# Side-chain swaps in a nanobody against a Lebetimonas CDC27 family protein

The starting design is a 113-residue nanobody (VHH) that sits against a CDC27 family protein from unclassified Lebetimonas, mainly through CDR2 and nearby framework. The target sequence may be one domain of that protein. All structures and binding effects described here are computed; none has been measured.

Target sequence: MTLAKNYYKNGDYENALKWAKNANLQNKNKPESWIIVAKSLYKLNQKQKAIKILKIYYDYTKNKDILNIIERMKNGETF

Starting nanobody: DVQLQASGGGSVQAGGSLRLSCVASQNISSLDSMGWYRQVPGSQRERVALIFEDLTYYAGSVEGRFTISRDNAKNSIYLQMNNLKPEDSAVYYCRALADGVYWGQGTQVTVSS

Structure prediction before any mutation:
Amino acid sequence: MTLAKNYYKNGDYENALKWAKNANLQNKNKPESWIIVAKSLYKLNQKQKAIKILKIYYDYTKNKDILNIIERMKNGETF
Amino acid sequence: DVQLQASGGGSVQAGGSLRLSCVASQNISSLDSMGWYRQVPGSQRERVALIFEDLTYYAGSVEGRFTISRDNAKNSIYLQMNNLKPEDSAVYYCRALADGVYWGQGTQVTVSS
């Protein structure tokens, strides 16, 4: 997961996306993998897919932190 | 409407394995997500596993023991259940999310000590 986070912080959203998906495949149900996938897609101008992924994750987990991220994306906030 | 057909339940001793299958009436690549829930009598359905594209989620109680997978060619998802415990005994339901929520008929899993 650290690798995907570092790519995200450095603005390499394509690699952030790739390695977040890899971390999810190897992992371990950490919300970070779903969140980094969504945030990377958001930065890659795929806002609707980013929101869809987070809605699916929220519907299943009921993790309230996810709702905050969805609202911020709908409002066009910077991540 | 999405129709879901779950199968593969049965009785097994603790430590054993079972594989559940769920076949969808539509191309599963067109659905938002699919997953497995389970329910014991008197309780709400509890989340077990979720798959969307190449992303997965598992409930903490089954992580490391259960694996969800999909086969788009067969319009199916699967739940491989290893190292089963008596507390895994439940009716297992397949669930799809699309333009609404769709449920399959349950399949009973019974794990004896």

Residues are numbered sequentially along each chain, not by an antibody scheme. Binder L50, F52, L55 and Y57 cover a largely helical target surface that includes W34, V37, I53, I56 and Y60. Around it, binder D32, E53 and R95 form salt bridges with target K52, K49 and D59, respectively. Each round is compared with the parent sequence, the best design up to that point.

## 1. Position 59 in CDR2

A59->F leaves predicted affinity about unchanged. The alanine only grazes target N29, whereas phenylalanine lies against target K28 and Y60. The pose shifts, however, and binder L50 loses target W34 and I56, so gains and losses may cancel. The swap is not kept.

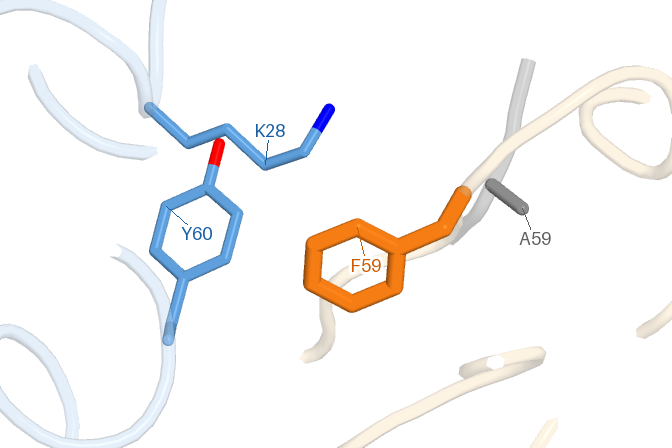
A59->F near target K28 and Y60, with the old binder laid onto the new pose, the old side chain gray, the new one orange and target residues blue. In every panel, a dashed line is a polar contact in that particular model; only those that persist from model to model count as bonds in the text.

## 2. Position 52 in CDR2

F52->Y is predicted to bind better and enters the parent sequence. Both rings rest against target K52, I53 and I56, so the contacts do not explain the gain. The added hydroxyl may suit a site where nonpolar surface meets lysines.

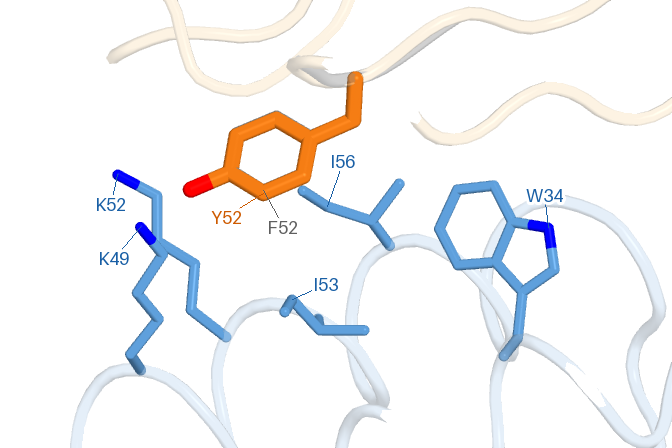
F52->Y among target W34, K49, K52, I53 and I56.

## 3. Positions 50 and 57 in CDR2

L50->P with Y57->D gives a large predicted loss, and the variant cannot be placed reliably. In the parent sequence, the leucine covers target W34, I56 and Y60, and the tyrosine meets target N29, W34, Y57, Y60 and T61. Proline constrains the backbone and aspartate brings charge to an aromatic patch, so either could be responsible.

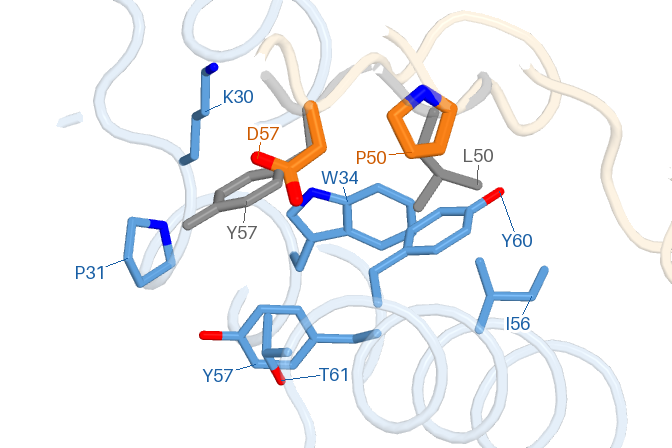
L50->P and Y57->D near target W34, I56, Y57 and Y60.

## 4. Position 55 in CDR2

With L55->T, predicted affinity falls sharply and no dependable pose emerges. The leucine nestles against target N24, W34 and V37. Threonine is shorter and more polar, and probably cannot fill this mostly hydrophobic site.

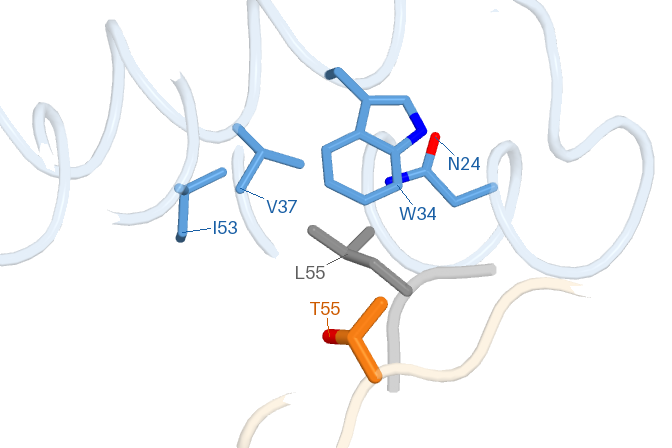
L55->T beside target N24, W34, V37 and I53.

## 5. Position 50 in CDR2

L50->T scores below the parent sequence. Threonine stays in contact with target Y60 and hydrogen-bonds to it, but gives up the leucine's reach to target W34 and I56. The new bond apparently does not repay the lost nonpolar contact.

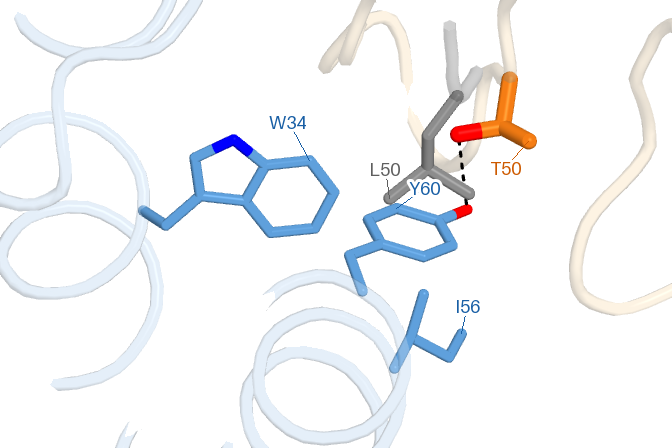
L50->T with target W34, I56 and Y60.

## 6. Positions 55 and 57 in CDR2

L55->T with Y57->V is predicted to bind far worse, with its placement uncertain. The pair removes the leucine and tyrosine that both touch target W34. Since L55->T alone does comparable damage, little can be learned about the valine.

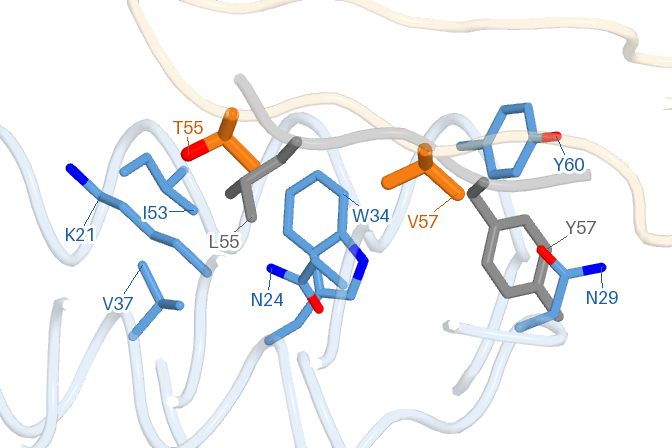
L55->T and Y57->V near target N24, W34, V37 and Y60.

## 7. Position 53 in CDR2

E53->V brings a predicted loss. The glutamate pairs with target K49, while valine makes no lasting contact with the target. The cost could come from the missing salt bridge or from putting a branched, hydrophobic residue at a polar site.

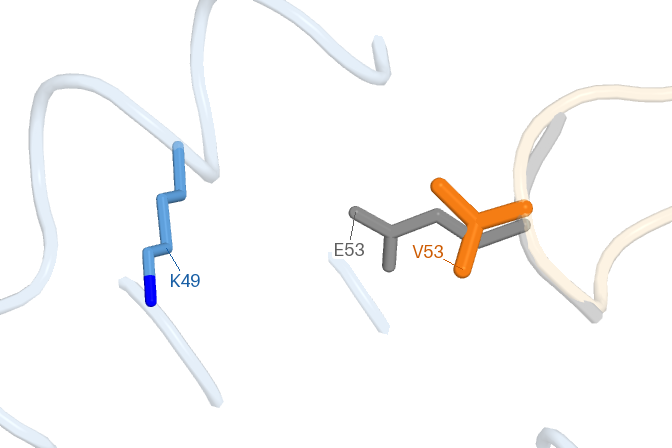
E53->V near target K49.

## 8. Positions 50 and 55 in CDR2

Predicted affinity falls steeply for L50->I with L55->E, and the model settles on no trustworthy pose. Both original leucines touch target W34. A carboxylate beside target W34 and V37 seems the likelier problem, but neither swap is tested alone.

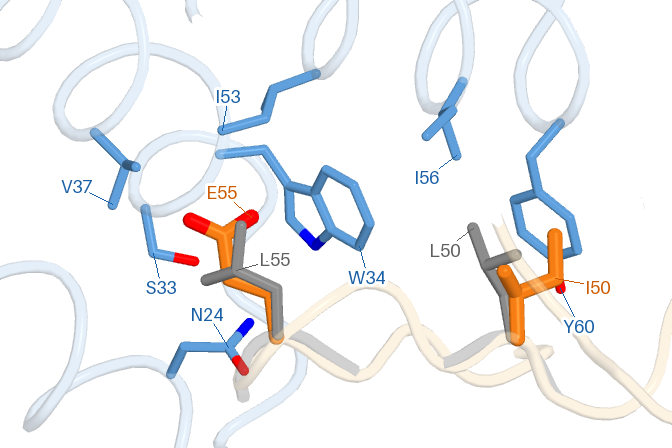
L50->I and L55->E near target W34, V37 and I56, with the variant laid onto the earlier design's pose.

## 9. Position 55 in CDR2

L55->I scores below the parent sequence. Isoleucine keeps the leucine's contacts with target W34 and V37 but loses N24. The loss is milder than with threonine, which suggests that hydrophobicity matters here and that leucine's shape adds something more.

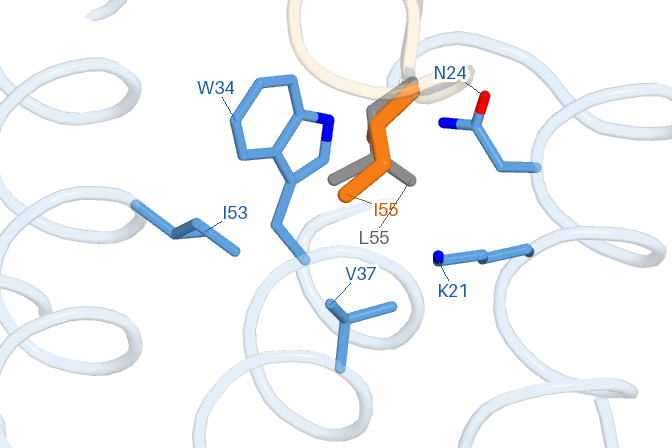
L55->I beside target N24, W34 and V37.

## 10. Position 56 in CDR2

T56->Y makes little difference to predicted binding and is not adopted. The backbone hydrogen bonds to target N24 and W34 persist, while the threonine's side-chain bond to N24 gives way to ring contacts with target L25 and K28. Binder E63 gains a bond to the target K28 backbone, but binder L50 loses target I56 and binder Y52 loses target K52, perhaps evening the balance.

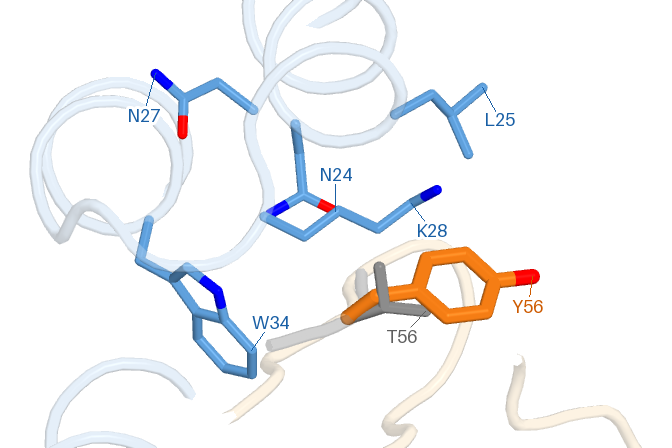
T56->Y with target N24, L25, K28 and W34.

## 11. Positions 54 and 55 in CDR2

D54->E with L55->T produces a large predicted loss and no credible pose. In the parent sequence, the aspartate lies against target K21, next to the leucine's site on target N24, W34 and V37. L55->T is enough to explain the outcome, leaving the longer acid's effect unknown.

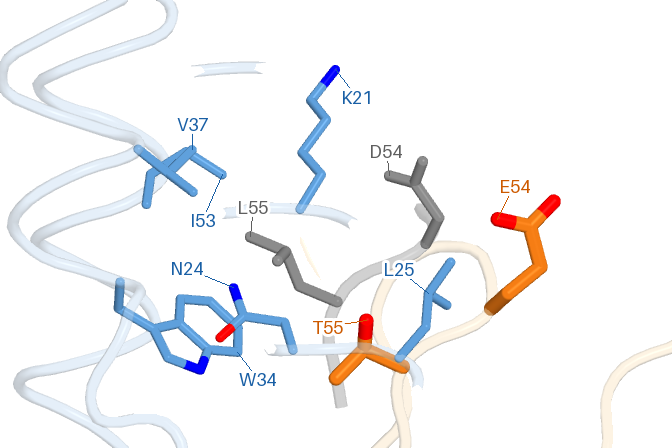
D54->E and L55->T near target K21, N24, W34 and V37.

## 12. Position 57 in CDR2

Y57->P is predicted to bind far worse, and its position on the target is unresolved. The tyrosine's broad contact, from target N29 to T61, is removed. Proline also lacks a backbone NH and restricts the chain, which may distort this stretch of CDR2.

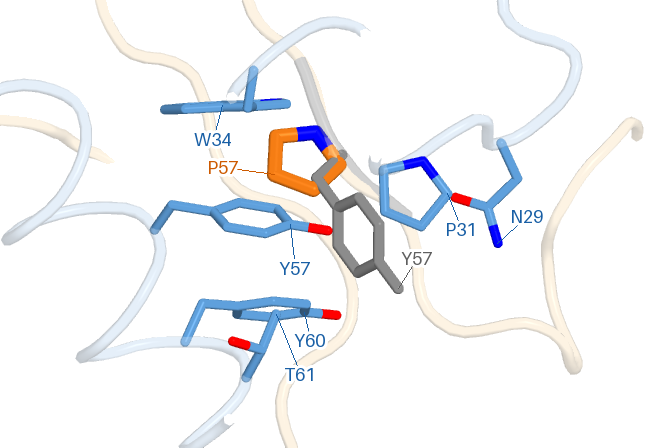
Y57->P near target N29, W34, Y60 and T61, with the variant laid onto the earlier design's pose.

## 13. Position 57 in CDR2

With Y57->G, predicted affinity rises, and the swap joins the parent sequence. Glycine only brushes target K28, W34 and Y60, while binder Y52 gains contact with target K49. The large ring is therefore dispensable. Glycine may let CDR2 settle more comfortably, which would also point to backbone restriction as proline's problem.

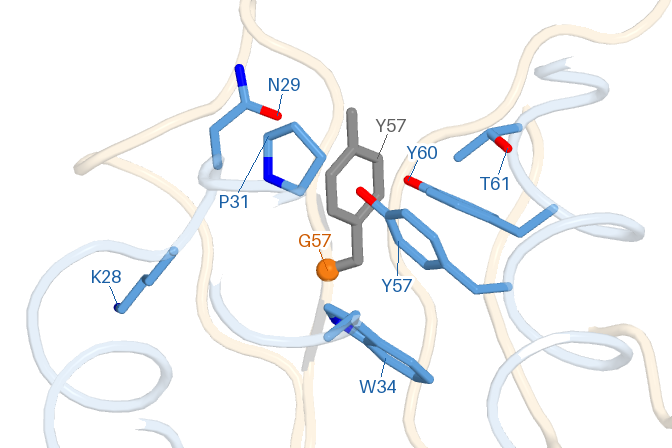
Y57->G near target K28, N29, W34 and Y60.

## 14. Position 58 in CDR2

Y58->L scores level with the parent sequence and is set aside. The tyrosine rests against target K28 and shares a backbone-to-backbone hydrogen bond with it, whereas the leucine's backbone bonds to target N29. The main chain seems able to hold this target loop without the ring.

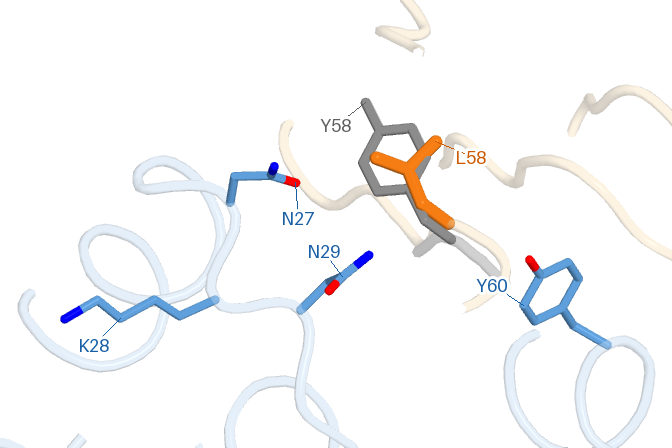
Y58->L beside target N27, K28 and N29.

## 15. Position 52 in CDR2

Y52->D causes a severe predicted loss, leaving no convincing pose. The tyrosine spans target K49, K52, I53 and I56. Despite the nearby lysines, a short acid is probably a poor substitute for a ring covering the isoleucines.

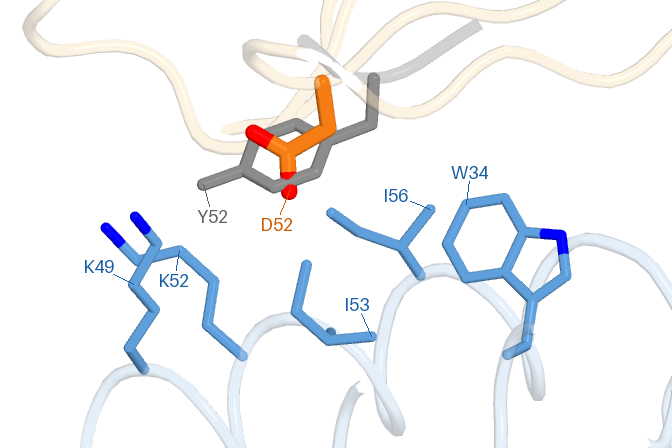
Y52->D among target K49, K52, I53 and I56.

## 16. Positions 56 and 58 in CDR2

T56->Y with Y58->L gives a large predicted gain, and both swaps enter the parent sequence. Binder Y56 keeps the backbone bonds to target N24 and W34 and trades the side-chain bond to N24 for contact with target L25 and K28. Binder L58 retains the old tyrosine's contact and backbone bond with K28, and binder E63 gains a bond to that residue's backbone.

Each swap is neutral alone, so the smaller leucine may make room for the new ring around target K28. However, T56->Y is tested singly only before the glycine arrives at 57, so that background may also contribute.

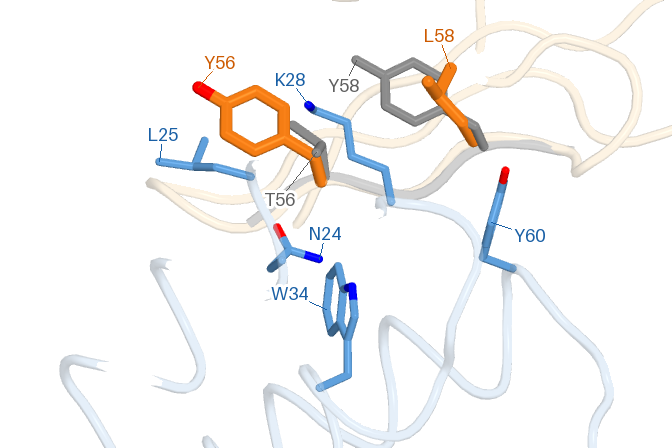
T56->Y and Y58->L with target N24, L25, K28 and W34.

## 17. Position 53 in CDR2

E53->Q leaves predicted affinity essentially steady and is not retained. The salt bridge to target K49 disappears, and glutamine finds no stable partner. Binder Y52 exchanges target K52 for W34, and binder E63 loses target N27 and K28. Valine's earlier loss may thus reflect its shape or hydrophobicity more than the missing charge, although the parent sequences differ.

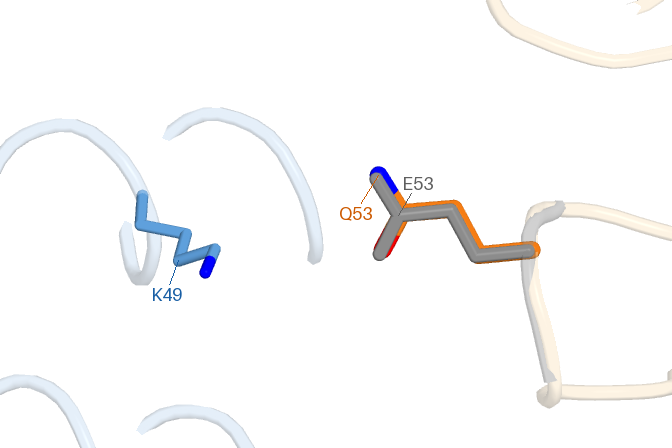
E53->Q near target K49.

## The best design and what the target favors

The best design comes from round 16 and carries F52->Y, T56->Y, Y57->G and Y58->L. It is predicted to bind far better than the start, with a confidently modelled interface.

Final nanobody: DVQLQASGGGSVQAGGSLRLSCVASQNISSLDSMGWYRQVPGSQRERVALIYEDLYGLAGSVEGRFTISRDNAKNSIYLQMNNLKPEDSAVYYCRALADGVYWGQGTQVTVSS

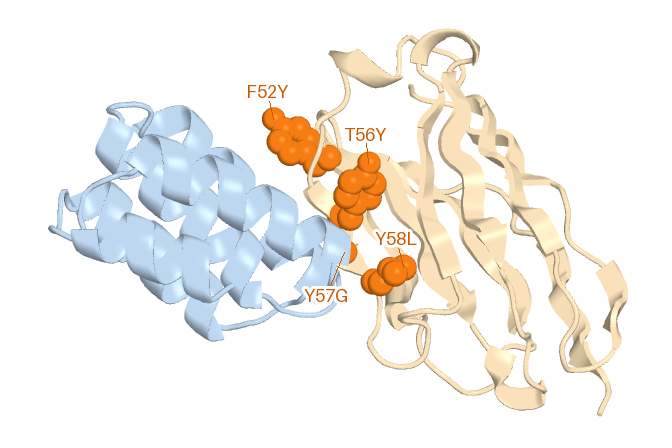
The final complex, with the target pale blue, the binder pale orange and side chains that differ from the start as orange spheres.

The predictions favor a hydrophobic CDR2 core over target W34, V37, I53, I56 and Y60, with leucines at binder positions 50 and 55 and an aromatic ring, preferably tyrosine, at 52. Toward target L25 and K28, they favor tyrosine at binder 56 together with glycine at 57 and leucine at 58, held by backbone hydrogen bonds to target N24, W34 and K28.

At the rim, binder D32, E53, D54 and R95 pair with target K52, K49, K21 and D59, respectively. Of these, only 53 is varied alone, and it accepts a long polar side chain with or without charge. The predictions argue against threonine at binder 50 or 55, isoleucine at 55, aspartate at 52, valine at 53 and proline at 57.